Fitting a nanobody to a hydrophobic patch on TusD

This site poses two chemical problems at once: a greasy helix face needs covering with nonpolar side chains, while the strand beside it has backbone groups that need hydrogen-bond partners. The target is the sulfurtransferase TusD from Sodalis glossinidius, and the binder is a nanobody. All structures and outcomes here are computed predictions, with no experimental confirmation.

Target sequence: MSLDYCLMVTGPAYGNQRASSALQFARALLECGHRLGTVFFYQDGVHNANRLSAPAGDEVDLVRAWHELAQQHQVALHVCAAAALRRGVTDALQASLLKRSGENLQPGFELSGLGSLVQAALGCDRFIQF

Starting nanobody: QVQLQESGGGLVQPGGSLRLSCAASGYTPDFFFLNWVRQAPGEGREWVSGIVVADDGTYYADSVKGRFTIARDNVKNTLYLLMDSLKSDDTAVYYCARVQAVTDPELPSTYWGQGTQVTVSS

Modelled complex:
Amino acid sequence: MSLDYCLMVTGPAYGNQRASSALQFARALLECGHRLGTVFFYQDGVHNANRLSAPAGDEVDLVRAWHELAQQHQVALHVCAAAALRRGVTDALQASLLKRSGENLQPGFELSGLGSLVQAALGCDRFIQF
Amino acid sequence: QVQLQESGGGLVQPGGSLRLSCAASGYTPDFFFLNWVRQAPGEGREWVSGIVVADDGTYYADSVKGRFTIARDNVKNTLYLLMDSLKSDDTAVYYCARVQAVTDPELPSTYWGQGTQVTVSS
């Protein structure tokens, strides 16, 4: 039976295994024929959306990998706006409003609020945290 | 086991007020959302309001903003919905719903109460 999933990622792109485990899980559930509507990046997970990240040569480029996943499977990538701005991750609009010199949100990600997460989680069969 | 029980519904005139309560018992994980969802006769469920327990952030559907207030008493483990300026189209069964992020996929991520009827009529 096909299920609808929502994932919440609280781990950063690098420094531990939580985000990479979330990506592996996302790929596996899609390969098994399930649906993934939303991945929500919260707390330190917002760093998965920072396009200025420069992984070491032997590390997976998780920021790009999330973008590719979203394009291939029409997955919504939502980033908690408050958590992102506090951690220096921003889009052009918020950078301008806060008088910052630039933006670094990876294409395919969208700043949103925890209300978005609540609605996504209520609409799915499984809500899993990494 | 998580159990949710709503109370406080009833018949009220347009413009009136009600307070709904949701008593929760059972396991309480560190990260979860508490919500009010309503269902009018012959319609699907409509999310009304929610609170993120971790930071007490509150969220409202546009249809109820400014009229409804969600609140939580973490000592009594009780969720409230204060409904003011009620209209006839607020008539519905109101459900309390707990949504939690799980690391064990065998656990349910959503728990629902039994519902309490709110009727707004003149």
């Amino acid at each position: 039976m096909s299920l609808d999933y929502c994932l919440m990622v609280t781990g950063p792109a690098y420094g531990n295994q939580r985000a990479s485990s979330a990506l592996q899980f996302a790929r596996a559930l899609l390969e098994c024929g399930h649906r993934l509507g939303t991945v929500f990046f919260y707390q330190d997970g917002v760093h998965n959306a920072n396009r200025l990240s420069a992984p070491a040569g032997d590390e997976v480029d998780l920021v790009r990998a999330w973008h590719e996943l979203a394009q291939q499977h029409q997955v919504a990538l939502h980033v908690c706006a408050a958590a992102a701005l506090r951690r220096g991750v921003t889009d052009a609009l918020q950078a301008s409003l806060l008088k910052r010199s630039g933006e670094n949100l990876q294409p395919g990600f969208e700043l949103s609020g925890l209300g978005s997460l609540v609605q996504a989680a209520l609409g799915c069969d499984r809500f899993i945290q990494f | 086991q998580v159990q949710l029980q709503e109370s406080g519904g009833g018949l009220v005139q347009p413009g009136g007020s009600l307070r709904l309560s949701c008593a929760a018992s059972g396991y309480t994980p560190d990260f979860f959302f508490l919500n009010w969802v309503r269902q009018a006769p012959g319609e699907g469920r409509e999310w009304v309001s929610g609170i993120v327990v971790a930071d007490d952030g509150t969220y409202y559907a546009d249809s109820v903003k400014g009229r409804f207030t969600i609140a939580r008493d973490n000592v009594k483990n009780t969720l409230y919905l204060l409904m003011d300026s009620l209209k006839s189209d607020d008539t519905a069964v109101y459900y309390c719903a707990r949504v939690q992020a799980v690391t064990d996929p065998e656990l349910p991520s959503t728990y629902w109460g039994q519902g309490t009827q709110v009727t707004v009529s003149s």

Numbering runs sequentially along each chain, not by an antibody scheme. At the start, binder F33, W47, V52, Y59 and V99 cover the target helix from L114 to L122, while binder V102 pairs its backbone with target F127 and Q129. Each round modifies the best design so far, which I call the working design.

Round 1 introduces V52W, D55E, A101P and E106R, which together boost predicted binding. In CDR2, V52 reaches only target L114, whereas tryptophan also covers Y42 and L117. In CDR3, P101 keeps alanine's contacts with target F127 and Q129 and adds M8. Binder E55 only grazes the target, and R106 has no lasting contact. Extra nonpolar burial is a plausible cause, but this round isolates no single mutation. All four carry forward.

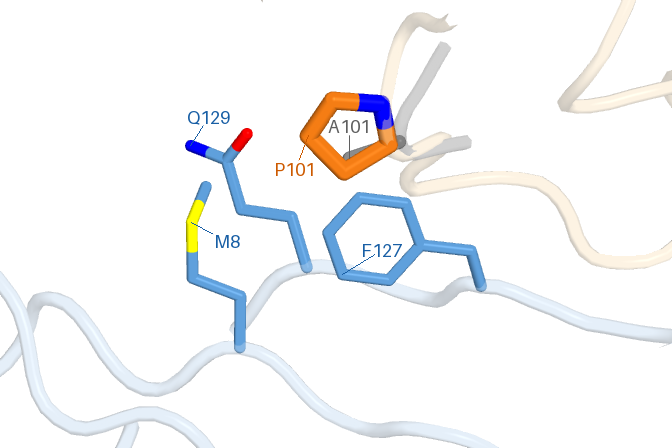
A101P beside target M8, F127 and Q129, with the old side chain gray, the new one orange and target residues blue. Only one of the repeated predictions is pictured each time, with dashes for its possible hydrogen bonds; the text goes by what most predictions agree on, which may be fewer bonds.

Round 2 reverts W52V and R106E, and predicted binding remains comparable. Valine gives up target Y42 and L117, while binder position 106 stays out of contact. That suggests the earlier gain owes more to P101 or E55. The working design keeps W52 and R106.

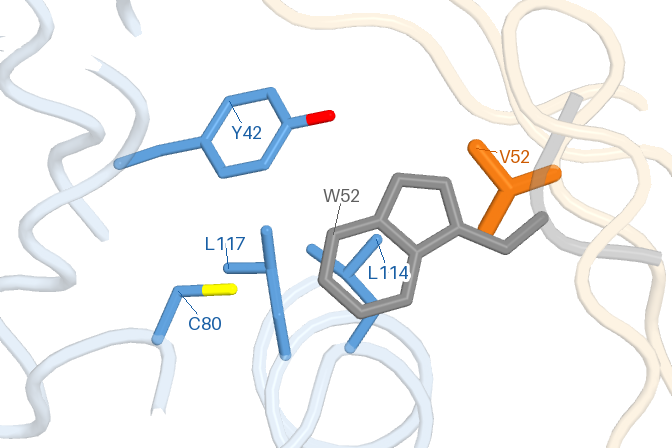
W52V with target Y42, C80, L114 and L117.

Round 3 tries E55Y, and the variant probably binds less tightly than the working design in the model. Where glutamate brushes target Y42, tyrosine hydrogen-bonds to it and also meets L114. However, binder W47 loses target V118 and binder Y59 loses target L114, so the gain at the rim may cost coverage of the helix. E55 stays.

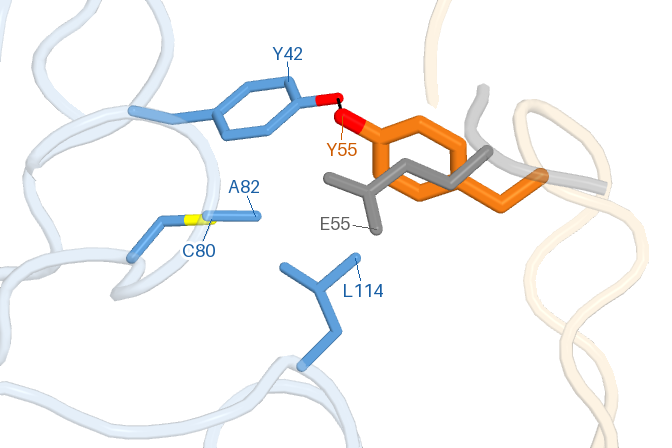
E55Y with target Y42, C80, A82 and L114.

In round 4, P101S sharply reduces predicted binding. Proline sits against target M8, F127 and Q129, but the serine variant cannot be placed reliably, so there are no new contacts to inspect. My inference is that a small, polar, more flexible residue replaces neither the ring's nonpolar surface nor its restraint on the loop. P101 stays.

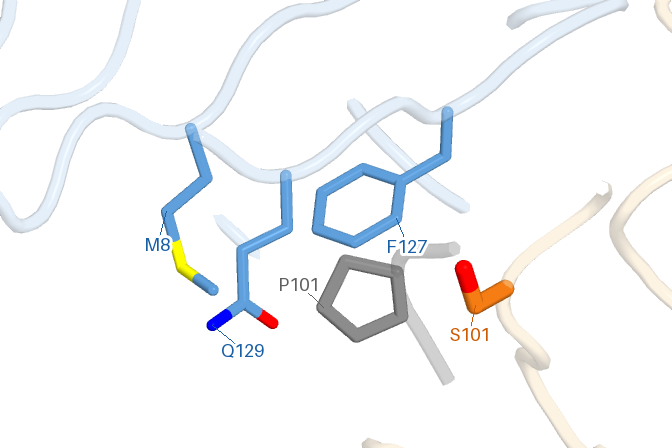
P101S with target M8, F127 and Q129.

Round 5 combines W52V, E55D, Q100R and P101A, after which predicted binding deteriorates. Binder V52 retains only target L114, and A101 only target F127. D55 drifts out of contact, and R100 is as peripheral as the glutamine it replaces. New CDR3 contacts with target I128 and F25 apparently do not compensate, and the set is dropped.

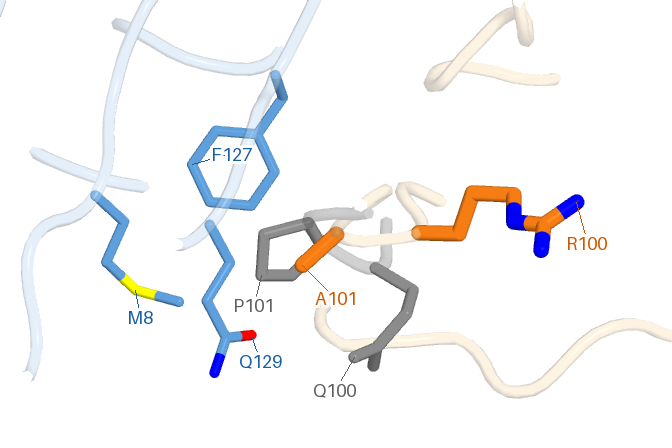
P101A and Q100R with target M8, F127 and Q129.

Round 6 makes F33V, N35Y, E55F and T103H, a variant expected to bind less tightly than the working design. Binder F55 finds target Y42, C80, A82 and R86, binder Y35 leans on target V118, and binder H103 hydrogen-bonds to the backbone of target Q129. But shrinking CDR1 residue 33 surrenders its hold on target V118 and F127. That central loss may outweigh the additions, though the mutations cannot be separated. None is kept.

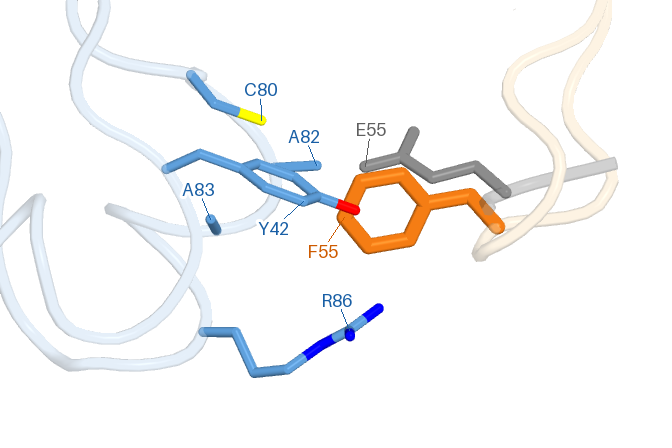
E55F with target Y42, C80, A82, A83 and R86.

In round 7, pairing W52V with P101A probably reduces modelled binding. Valine again loses target Y42 and L117, and alanine loses target M8. Since W52V is tolerated in round 2, suspicion falls tentatively on the missing proline. The working design is unchanged.

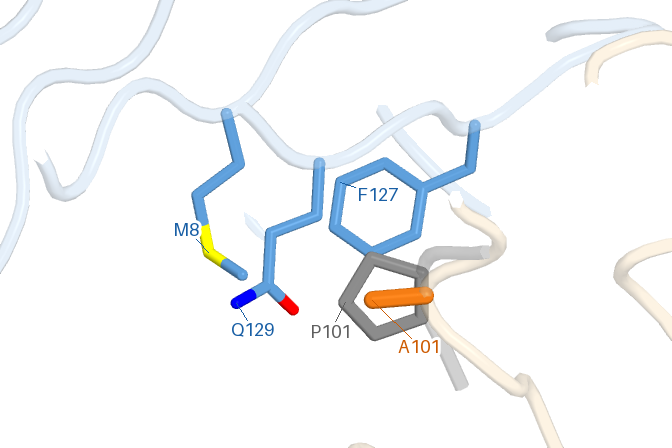
P101A with target M8, F127 and Q129.

Round 8 makes V99L in CDR3, and predicted binding deteriorates. Leucine keeps valine's contacts with target L122 and F127 and adds A121, while binder F33 loses target V118 and binder N35 and W47 gain helix contacts. The contacts do not clearly explain the decline; perhaps the longer side chain changes how the helix seats. V99 stays.

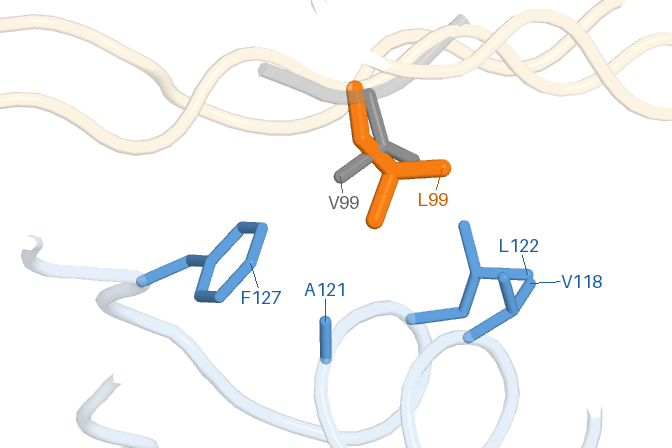
V99L with target V118, A121, L122 and F127.

Round 9 pairs W52L with P101S, and the variant is predicted to bind far less tightly. Leucine holds target Y42 and L114 but not L117. Serine trades proline's nonpolar contacts for a hydrogen bond to the backbone of target Q129, and binder V102 loses its own backbone bond to that residue. Given round 4, serine is the likely culprit, possibly by disturbing the strand pairing. Both are discarded.

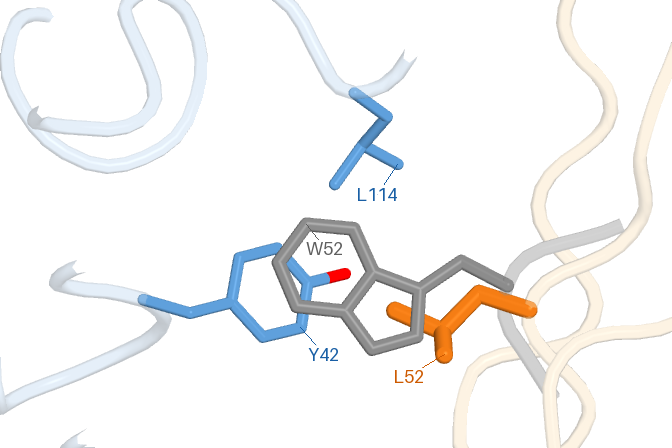
W52L with target Y42 and L114, the old binder laid onto the new pose.

In round 10, F32L and A54I together boost predicted binding. CDR1 position 32 has no persistent target contact before or after. In CDR2, I54 just reaches target Y42 and Q43, which alanine does not, and binder F31 gains target T10. These small changes hardly explain the result, so an indirect effect on loop shape is possible. Both mutations join the working design.

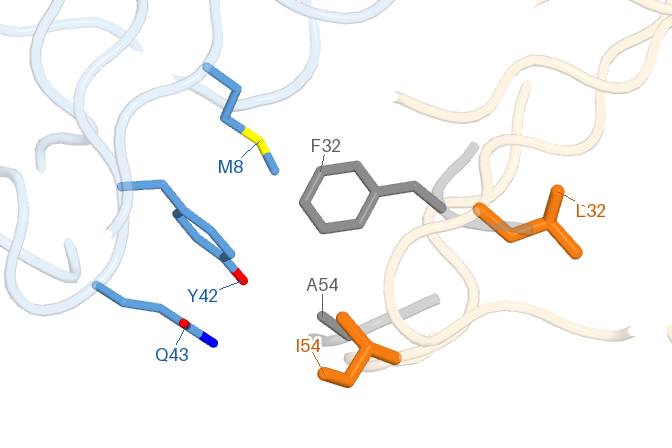
A54I and F32L with target M8, Y42 and Q43.

Round 11 makes F31Y and F33I in CDR1, after which computed binding deteriorates. Y31 adds a hydrogen bond to target Q43 but loses T10. I33 keeps target V118 while releasing L117 and F127. As in round 6, a smaller residue at 33 seems unable to bridge helix and strand, although neither round tests it alone. Both phenylalanines stay.

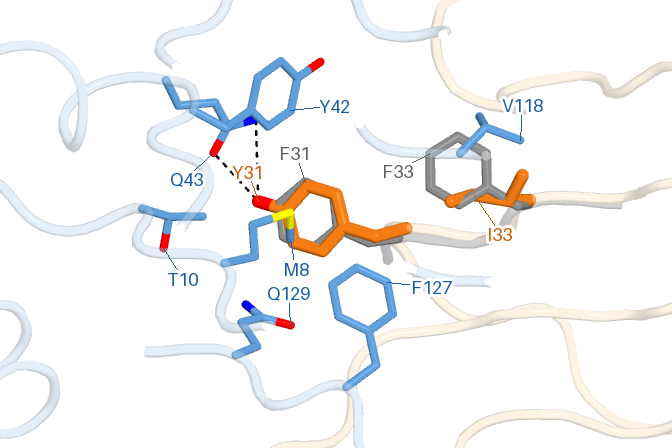
F31Y and F33I with target M8, T10, Y42, Q43, V118, F127 and Q129.

Round 12 tries S109K in CDR3, and this variant is predicted to bind more tightly. Serine touches target F127 and hydrogen-bonds to its backbone. Lysine lies along target C124, D125 and F127 and hydrogen-bonds to the backbone of A121, L122 and C124. The C-terminal end of a helix exposes carbonyl oxygens, so a long, positively charged donor plausibly works as a cap. Binder W52 also moves from target Y42 to a hydrogen bond with the L114 backbone. K109 carries forward.

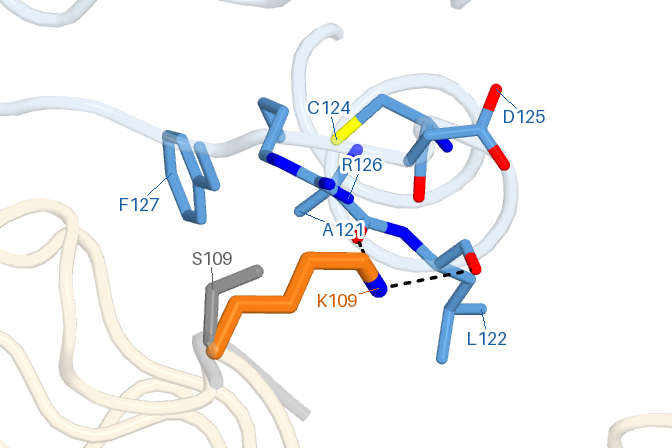
S109K with target A121, L122, C124, D125, R126 and F127.

In round 13, W52V, I54A, P101S and K109S together greatly reduce predicted binding. The helix cap disappears, V52 reaches only target L114, A54 leaves target Y42, and S101 again swaps nonpolar contact for a bond to the target Q129 backbone. The nanobody shifts, pulling its F31 off target M8, T10 and Y42. P101S is damaging alone, so the share owed to the others is unclear. None is kept.

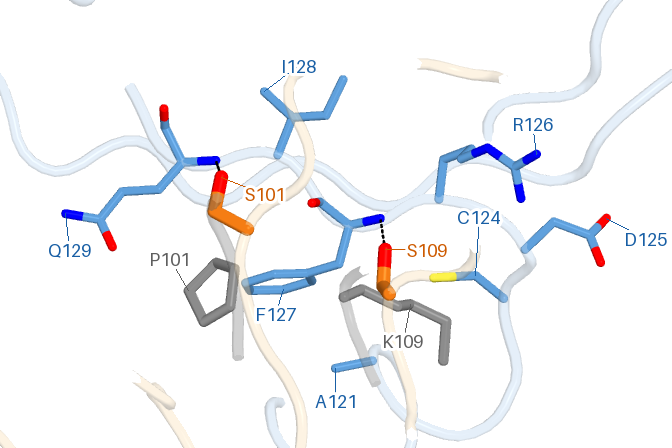
K109S and P101S with target A121, C124, D125, R126, F127, I128 and Q129.

Round 14 combines N35F, Y59T, V99Y and P101L, and predicted binding deteriorates severely. The nanobody docks differently, with F35 against target V118 and Y99 reaching target M8, F127 and Q129, previously proline's partners. L101 only skims target Q129, and T59 lacks tyrosine's hydrogen bond to the target G115 backbone. The added bulk may not fit the original arrangement, and the set is dropped.

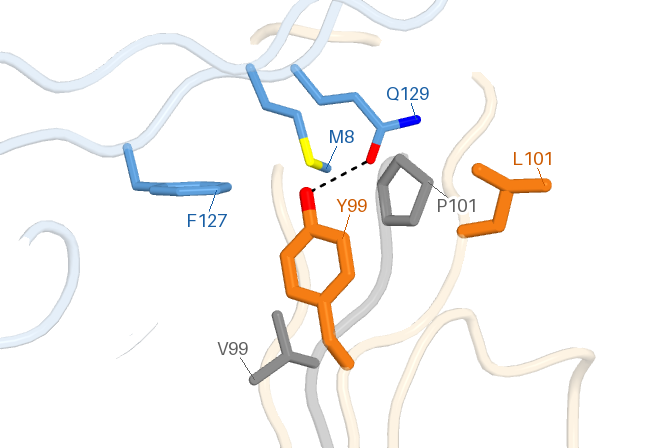
V99Y and P101L with target M8, F127 and Q129, the old binder laid onto the new pose.

Round 15 tries V102F, a variant expected to bind far less tightly. Valine pairs its backbone with target F127 and Q129; phenylalanine keeps only the F127 bond and rests against target R126. The binder slides, and its F31 again loses target M8, T10 and Y42. Even where the bonds come from the backbone, the side chain seems to matter, perhaps because compact, beta-branched valine favors a strand conformation. V102 stays.

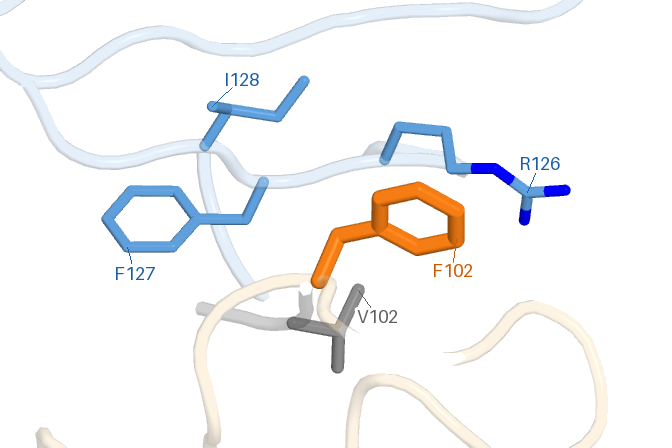
V102F with target R126, F127 and I128, the old binder laid onto the new pose.

In round 16, F31Y, W52V, V99I and Q100V strongly reduce modelled binding. Y31 bonds to target Q43 but loses T10 and Y42. I99 exchanges target A121 for L122, and position 100 remains marginal. V52 forfeits target L117, A121 and F127 along with the L114 backbone bond. Tryptophan may matter more now than in round 2, but the changes at 31 and 99 are also suspects. The working design stands.

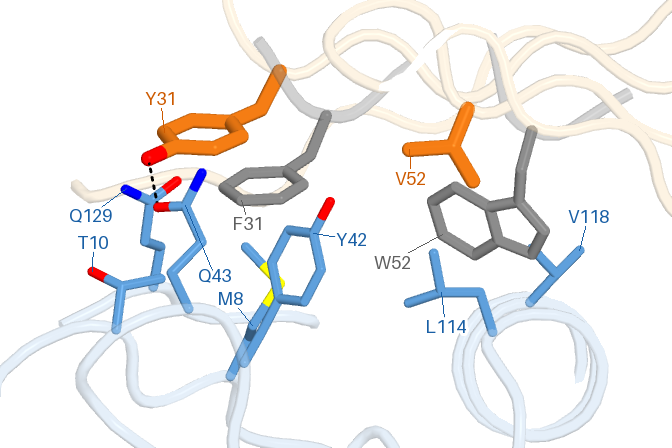
F31Y and W52V with target M8, T10, Y42, Q43, L114, V118 and Q129.

Round 17 makes W52F, and predicted binding remains comparable. Phenylalanine contacts target Y42 and L114, giving up tryptophan's hydrogen bond and its reach to L117, A121 and F127. Binder F33 picks up target L117 and F127, which suggests the two aromatic positions can share this surface. W52 is retained.

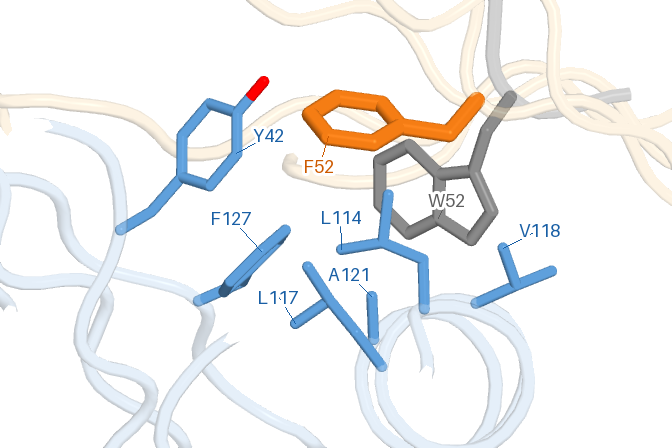
W52F with target Y42, L114, L117, V118, A121 and F127.

The best design overall is the one from round 12, carrying F32L, V52W, A54I, D55E, A101P, E106R and S109K. It is predicted to bind far better than the start, and its interface is modelled with confidence.

Final nanobody: QVQLQESGGGLVQPGGSLRLSCAASGYTPDFLFLNWVRQAPGEGREWVSGIWVIEDGTYYADSVKGRFTIARDNVKNTLYLLMDSLKSDDTAVYYCARVQPVTDPRLPKTYWGQGTQVTVSS

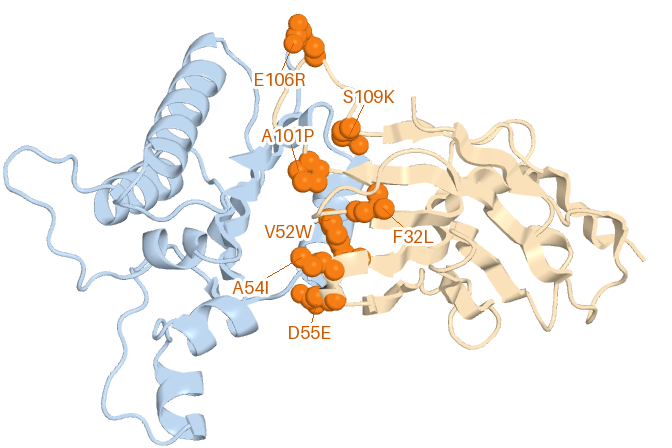
The whole final complex, with the target pale blue, the binder pale orange and side chains that differ from the start as orange spheres.

For this target, the predictions favor a compact CDR3 segment along the strand: binder P101 against target M8, F127 and Q129, with V102 supplying the backbone pairing and V99 tucked between strand and helix. They also favor lysine at binder 109, where it can reach the backbone at the helix end. Around these, the preferred cover is aromatic, with binder F31 over target M8 and Y42, and binder F33, W47, W52 and Y59 along the helix. Position 52 has some latitude, accepting phenylalanine and, in an earlier background, valine.

The predictions argue most clearly against serine at binder 101, phenylalanine at 102 and leucine at 99. With less certainty, they disfavor shrinking F33, adding a hydroxyl to F31 or placing an aromatic residue at 55. In these models, a new hydrogen bond or rim contact seldom pays if it costs the central hydrophobic cover or the strand pairing.